# Side-chain swaps in a nanobody designed against a VOC family protein

The target is a VOC family protein from Actinomycetes, and the sequence used may be one domain of it.

Target sequence: MASRHRTPRGPEVVLSTGASSALLVIYTERLDACHDFYCGLGLELVREQHGSGPVHYAVELAGGMVLELYPARPGHATGRLRLGFTVPASDRFRGGEHRLSDPDGRVVVVEVIEGP

Starting nanobody, numbered sequentially rather than by an antibody scheme: QVQLVESGGGLVQAGDSLRLSCAASGRTISDYDMGWFRQALGKEREFVAVISALDGSTYYTDSVKGRFTISRDNAKNTVYLQMNSLKPEDTAVYYCARWSVGLTEDIDILRWVDYWGQGTQVTVSS

The predicted pose of the binder on its target:
């Protein structure tokens, strides 16, 4: 096993307990393009609308975190992010790590898990 | 779902002008970087021009700079390539391209094209 981890004080790795990621919302002025981009990673973002609120897109990732894309007012988009996803191999994604930019210039790193 | 359809190609003489159109259907083009590639017989497909969705800035391959102009009309959901002072070496099939990946200097722009058009032939005779 190639161990790449922070070495905590003491004899064992210390992991956060009792906390986990539940929701990430990205606001964008380029909703259709962002939807296409994140779906192109294999994230099947589904169209939703709650009451009289705006149309948006959502997907639940492995591990339970929900990723959402929402329309933003001009100048009120989510700013700079660096996001990482691990995805299964596909025709578009083969082998290794891919460093991409989403339509708004956010850094998106994709690590591909190859099957047998 | 999304289709890109090029038109405006043809046979012309050196020095002539042509305007290529790329009509998009399915989604509007306003959010997407759009561009043109070309492929001459027996050669690899090469980048020609791109127009940014973010700020409308344009970039051209050196061999067409000053002669070709890319533009877009979001109301008509159409991208154009104005080709002036055509030369025999511009002879190729011209393809419209769309990206949902943000274009940076380090990205392989050919690999990350989302959708291609069917192509339109431009032939420039001497």
């Amino acid at each position: 096993m190639a161990s790449r981890h922070r070495t905590p004080r003491g004899p064992e790795v210390v992991l956060s307990t009792g906390a986990s990621s539940a929701l990430l919302v990205i606001y964008t002025e380029r909703l259709d393009a962002c939807h296409d981009f994140y779906c192109g990673l294999g994230l099947e973002l589904v169209r939703e609308q709650h009451g009289s609120g705006p149309v948006h897109y959502a997907v639940e990732l492995a591990g339970g975190m929900v990723l959402e894309l929402y329309p933003a007012r001009p100048g009120h988009a989510t700013g700079r992010l660096r996001l990482g996803f691990t995805v299964p191999a596909s025709d578009r994604f083969r082998g290794g790590e891919h460093r991409l930019s989403d339509p708004d210039g956010r850094v998106v790193v994709v690590e591909v898990i190859e099957g047998p | 779902q999304v289709q890109l359809v090029e038109s405006g190609g043809g046979l012309v003489q050196a020095g002539d002008s042509l305007r290529l159109s790329c009509a998009a259907s399915g989604r509007t083009i306003s959010d997407y970087d759009m561009g043109w590639f070309r492929q001459a017989l027996g050669k690899e497909r090469e980048f020609v021009a791109v127009i940014s969705a973010l700020d409308g800035s344009t970039y051209y391959t050196d061999s067409v700079k000053g002669r070709f102009t890319i533009s877009r009309d979001n109301a008509k959901n159409t991208v154009y390539l104005q080709m002036n002072s055509l030369k025999p070496e511009d002879t190729a099939v011209y393809y419209c391209a769309r990206w949902s990946v943000g274009l940076t200097e380090d990205i392989d722009i050919l690999r990350w094209v989302d959708y291609w058009g069917q192509g339109t032939q431009v032939t420039v005779s001497s």

All structures and binding effects described here are predicted by computation, and none has been measured.

## 1. Y32I

With the swap Y32I in CDR1, the nanobody is predicted to bind much worse than the starting design. The original tyrosine rests against target A33 and hydrogen bonds to target D36, both in a helix. The variant yields no reliable model of the complex, so its contacts cannot be compared. Isoleucine is shorter than tyrosine and has no hydroxyl, which suggests that a plain hydrophobic group cannot replace a ring that also reaches the aspartate. The starting design is retained.

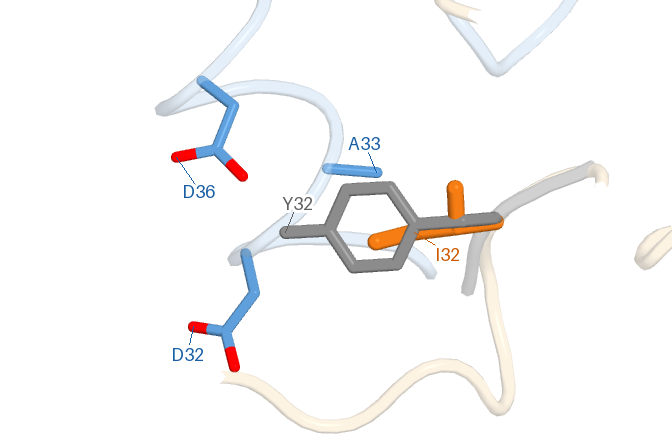
Y32I, with the variant laid onto the earlier design's pose, showing the old side chain in gray, the new one in orange and target D32, A33 and D36 in blue. These views use one predicted model apiece and draw its polar contacts as dashes; the text follows the consensus of the predictions, so the two can differ.

## 2. R111L

The CDR3 swap R111L is favored by the calculation over the starting design. The arginine only grazes target R92, R94 and H98, whereas the leucine lies against R92 and hydrogen bonds to it through its own backbone. A likely explanation is that removing a positive charge from beside these arginines lets the loop settle closer, with leucine supplying a nonpolar surface for the aliphatic stem of R92.

Other parts of the interface also shift. Binder D31 gains a salt bridge with target R30, binder L54 meets target D104, and binder V101 meets target L100, while binder R27 loses its hydrogen bond to the backbone of target D32. This variant becomes the best design so far.

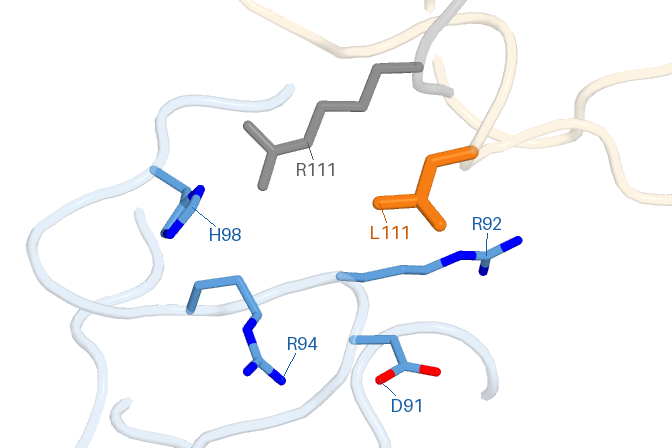
R111L beside target D91, R92, R94 and H98.

## 3. L54P

L54P, in CDR2, is inferior by the score to the best design so far. Leucine contacts target D104 in a loop, while proline sits against target R30 instead. Binder V113 gains a backbone hydrogen bond to target R92, but the salt bridge from binder D31 to target R30 disappears, as does the contact of binder V101 with target L100. Proline has less reach than leucine and restricts the backbone, and either property could alter how CDR2 meets the target. L54 is kept.

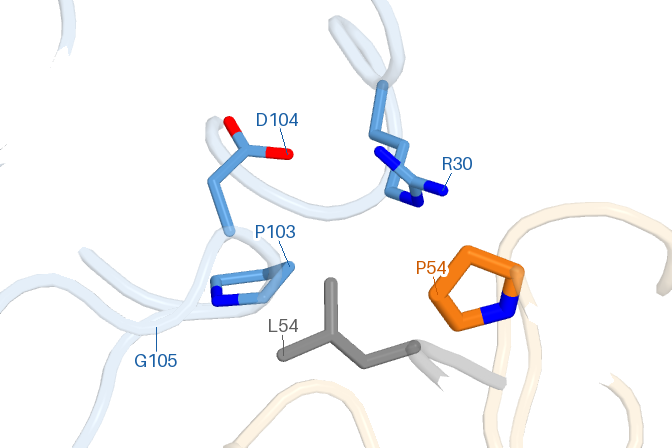
L54P beside target R30, P103, D104 and G105.

## 4. I109L

The CDR3 swap I109L leaves predicted binding about level with the best design so far. Neither side chain makes a persistent contact with the target, although nearby binder L111 picks up a contact with target D91. Exchanging hydrophobic residues of equal size away from the target surface plausibly changes little. The swap is not adopted in this trial.

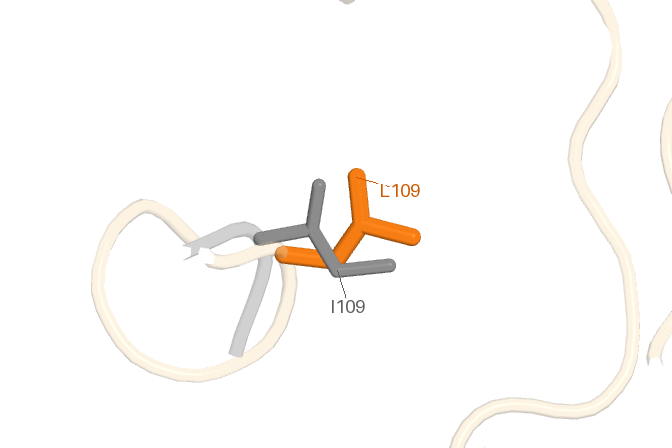
I109L, with no target residue close enough to be drawn.

## 5. L54I, D108G and L111P

Combining L54I in CDR2 with D108G and L111P in CDR3 gives a variant that is predicted to bind worse than the best design so far. I54 keeps the contact with target D104 and adds target P103. Binder position 108 has no lasting target contact as either aspartate or glycine. P111 still lies against target R92 but loses the backbone hydrogen bond that leucine makes. Elsewhere, binder W112 gains contacts with target F37, G40 and L41, and binder D31 loses its salt bridge with target R30.

Proline may disturb the backbone arrangement beside target R92, and glycine may loosen CDR3, but the loss cannot be assigned to any one swap. The added contacts evidently do not compensate, and all three swaps are dropped.

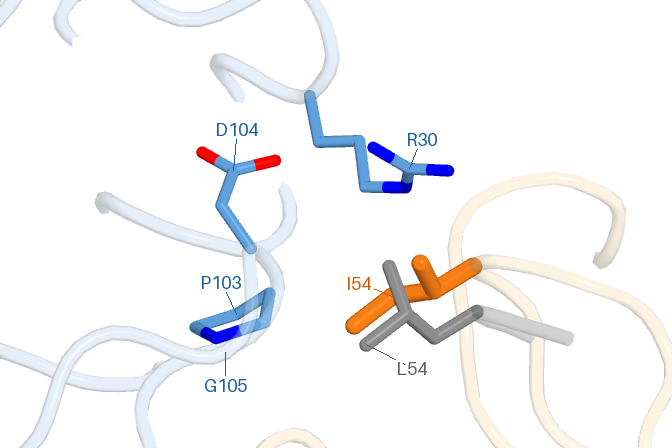
L54I beside target R30, P103, D104 and G105.

## 6. D31N

The calculation strongly disfavors the CDR1 swap D31N relative to the best design so far. Aspartate rests against target R30 and forms a salt bridge with it. Asparagine stays in contact with R30 but cannot form that bridge, and it now touches and hydrogen bonds to target D32. Binder Y32 also gains a contact with target D32.

Because the two side chains are similar in size and shape, the result points to charge. A carboxylate near target R30 appears to be worth more than the new neutral hydrogen bond. D31 is kept.

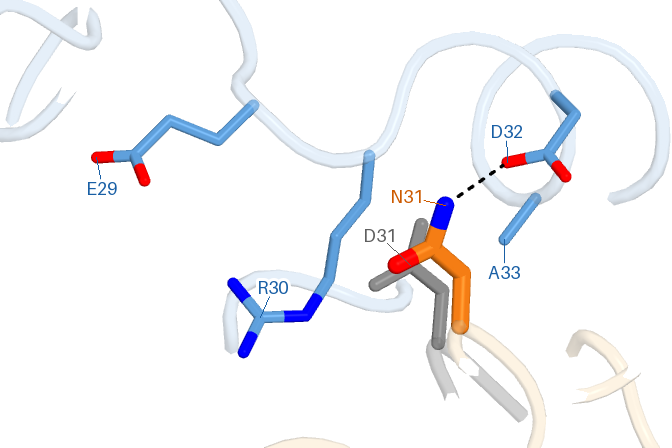
D31N beside target E29, R30, D32 and A33.

## 7. D33S, I109L and L110E

Together, D33S in CDR1 and I109L and L110E in CDR3 are superior by the score to the best design so far. None of these positions holds a steady contact with the target before or after the change. The differences lie elsewhere: binder R27 gains a salt bridge with target D32, binder S100 meets target A33, and binder L111 meets target D91. The contact of binder V101 with target L100 is lost, along with the salt bridge from binder D31 to target R30, so that bridge is not required for a good prediction.

The effect is presumably indirect, through loop shape or the distribution of charge. I109L makes little difference alone in trial 4, but no variant isolates D33S or L110E, so the gain belongs to the set. All three join R111L in the best design so far.

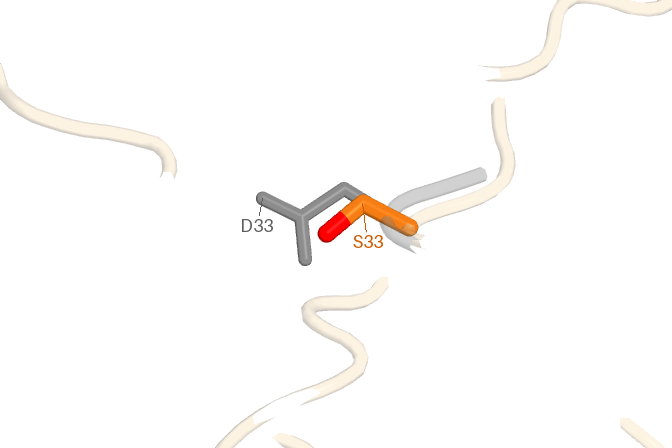
D33S, with no target residue close enough to be drawn.

## 8. S100D

Predicted binding falls sharply from that of the best design so far with the CDR3 swap S100D. The serine fits against target A33, D36 and F37 and hydrogen bonds to the backbone of F37. No dependable pose is found for the variant. Aspartate would bring a larger, negatively charged group next to target D36, and it cannot donate a hydrogen bond as the serine hydroxyl can. Crowding, repulsion and loss of the donor could all contribute. S100 is kept.

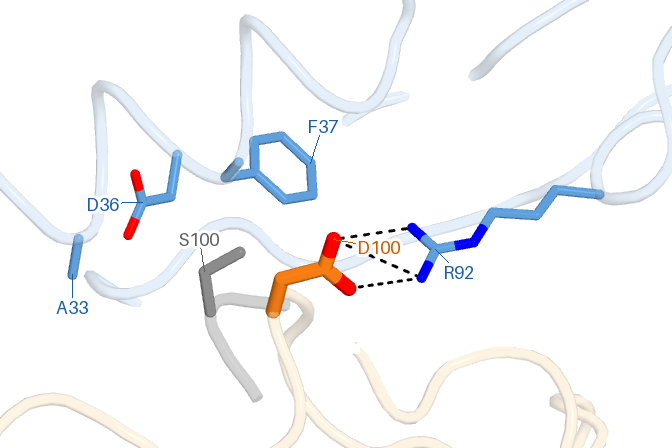
S100D beside target A33, D36, F37 and R92.

## 9. W112L

W112L, in CDR3, is predicted to bind far worse than the best design so far. The tryptophan spans target R92, F93 and L100. Leucine gains a backbone hydrogen bond to R92, but its side chain packs only against F93. The broad indole ring therefore seems to cover a patch that a smaller hydrophobic residue cannot fill.

The change also spreads across the interface. Binder D114 comes close to the like-charged target D36, and binder R27 loses its salt bridge with target D32. The contacts of binder S100 with target A33 and of binder L111 with target D91 also disappear. Binder D31 regains its salt bridge with target R30, which does not rescue the variant. W112 is kept.

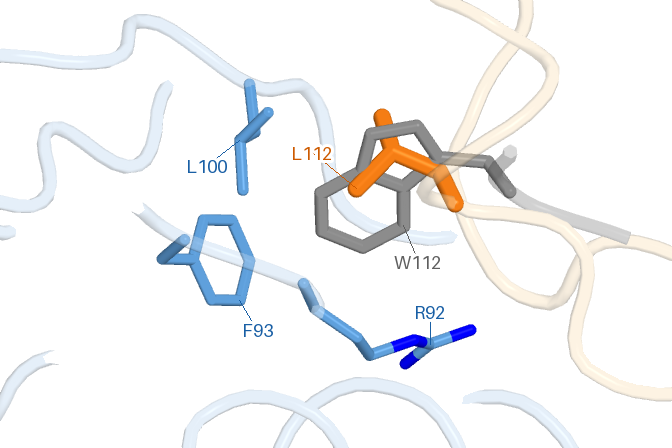
W112L beside target R92, F93 and L100.

## 10. A53Q

The calculation shows no clear preference between the CDR2 swap A53Q and the best design so far. Alanine hydrogen bonds to target R30 through its backbone, while glutamine instead hydrogen bonds to the backbone of target P103. This looks like an even exchange of polar contacts at a position with room for a longer side chain. A53 stays.

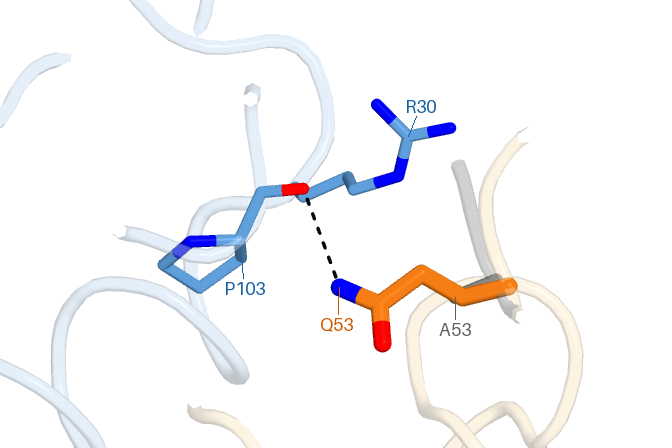
A53Q beside target R30 and P103.

## 11. Y32M

Y32M, in CDR1, is heavily disfavored by the calculation against the best design so far. In that design the tyrosine lies against target D32 and A33 and hydrogen bonds to their backbone as well as to target D36. Methionine preserves the packing but none of these hydrogen bonds. In CDR2, binder A53 also loses its backbone hydrogen bond to target R30, and binder L54 loses contact with target D104.

Together with Y32I, this suggests that nonpolar contact is insufficient here and that the position needs the hydroxyl, the rigid ring that places it, or both. Y32 is kept.

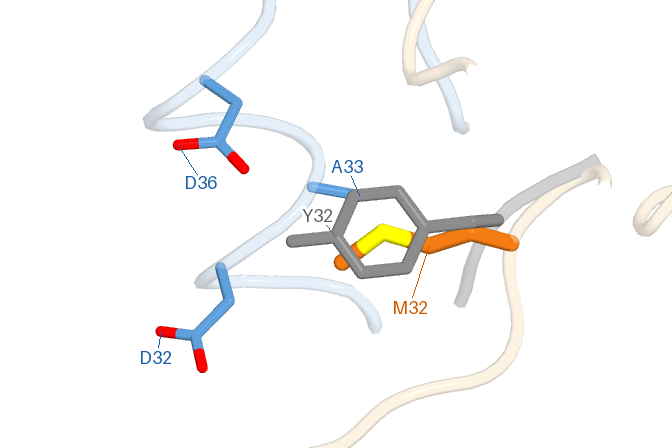
Y32M beside target D32, A33 and D36.

## 12. S100G

The CDR3 swap S100G is far inferior by the score to the best design so far. Glycine removes the side chain that nestles against target A33, D36 and F37, where serine also hydrogen bonds to the F37 backbone, and the variant cannot be placed on the target with confidence. Since glycine adds neither bulk nor charge, crowding and repulsion cannot explain both swaps at this position. What S100D and S100G share is the loss of the hydroxyl, which probably helps anchor the loop, though glycine may also make the backbone too flexible. The serine is again retained.

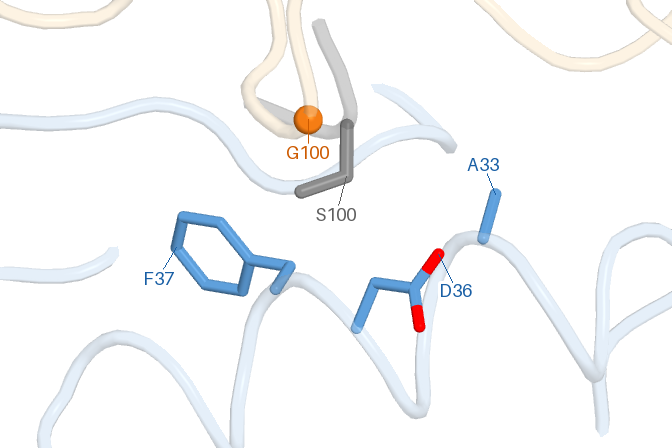
S100G beside target A33, D36 and F37.

## 13. L103I

With L103I in CDR3, the nanobody is predicted to bind better than the best design so far. Neither leucine nor isoleucine is in regular contact with the target, and the contacts do not explain the gain. One possibility is that the β-branched isoleucine steadies the loop next to binder G102, whose backbone pairs with that of target S101. L103I is carried into the best design so far.

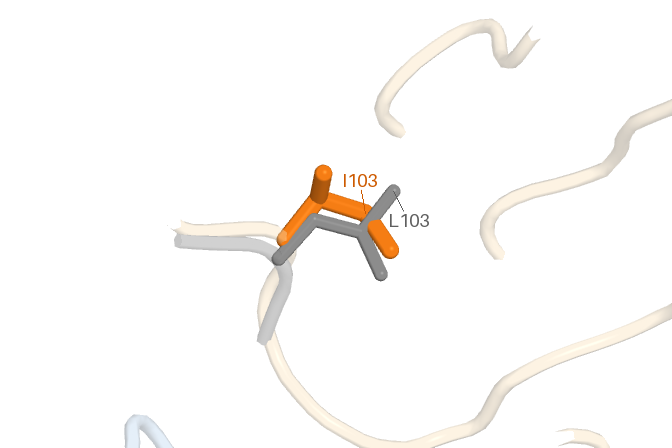
L103I, with no target residue close enough to be drawn.

## 14. S52D

S52D, in CDR2, is roughly equal by the score to the best design so far. Neither residue engages the target in a sustained way, which is probably why the added negative charge is tolerated without benefit. The swap is not carried forward.

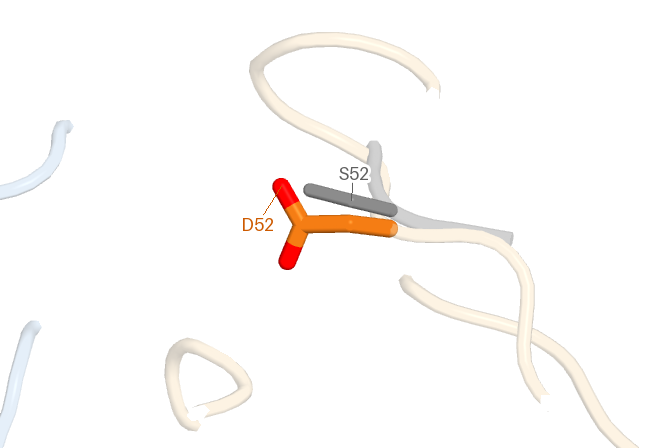
S52D, with no target residue close enough to be drawn.

## 15. W112Q

The CDR3 swap W112Q is predicted to bind much worse than the best design so far. It replaces the ring that covers target R92, F93 and L100 with a smaller, flexible, polar side chain, and no trustworthy pose results. Since leucine also fares badly, the patch appears to need the size and flat aromatic surface of tryptophan. W112 is kept.

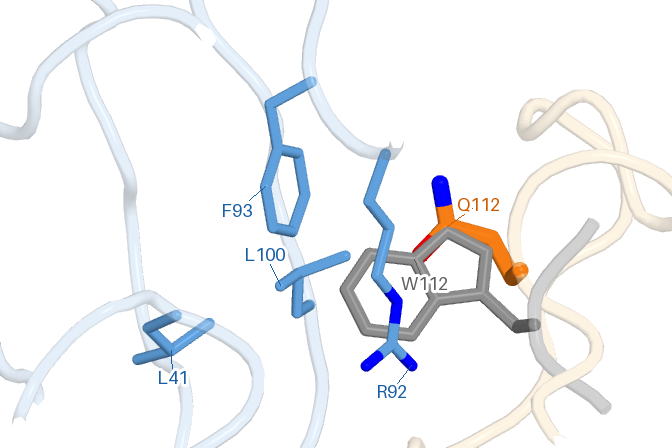
W112Q beside target L41, R92, F93 and L100.

## The final design

The best design overall comes from trial 13 and carries D33S, L103I, I109L, L110E and R111L. It is predicted to bind far better than the starting nanobody, although confidence in its modelled interface is only moderate.

Final sequence: QVQLVESGGGLVQAGDSLRLSCAASGRTISDYSMGWFRQALGKEREFVAVISALDGSTYYTDSVKGRFTISRDNAKNTVYLQMNSLKPEDTAVYYCARWSVGITEDIDLELWVDYWGQGTQVTVSS

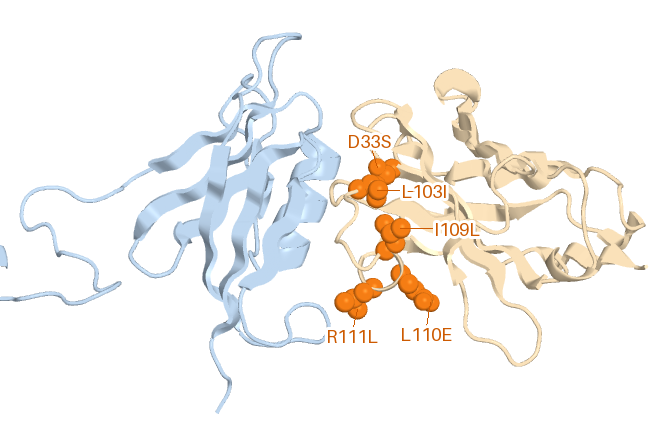
The whole final complex, with the target in pale blue, the binder in pale orange and the side chains that differ from the start as orange spheres.

## What the predictions favor against this target

At the target helix bearing D32, A33, D36 and F37, the predictions favor hydrogen-bond donors and positive charge. Binder Y32 and S100 are especially sensitive, calling for a hydroxyl-bearing ring and a small hydroxyl side chain, respectively. Binder R27 forms salt bridges with target D32 and D36, binder R98 pairs with D36, and binder V101 rests on target F37. These last three positions are untested, so their roles rest on the modelled contacts alone.

Around target R92, F93 and L100, the predictions favor tryptophan at binder position 112 and leucine over arginine at 111. Target R92 also takes backbone hydrogen bonds from binder L111 and V113 and a salt bridge from binder D114, while the backbone of binder G102 pairs with that of target S101. Near target R30, aspartate is preferred to asparagine at binder position 31, even though the final model shows no salt bridge there, and leucine at binder position 54 reaches target D104.

The calculation argues against aliphatic replacements for binder Y32, removal of the S100 hydroxyl, smaller side chains in place of W112, neutralizing D31, and proline at position 54. Binder positions 52, 53 and 109 tolerate the swaps tried. Positions with no steady target contact remain worth varying, since L103I and the combination of D33S, I109L and L110E both improve predicted binding.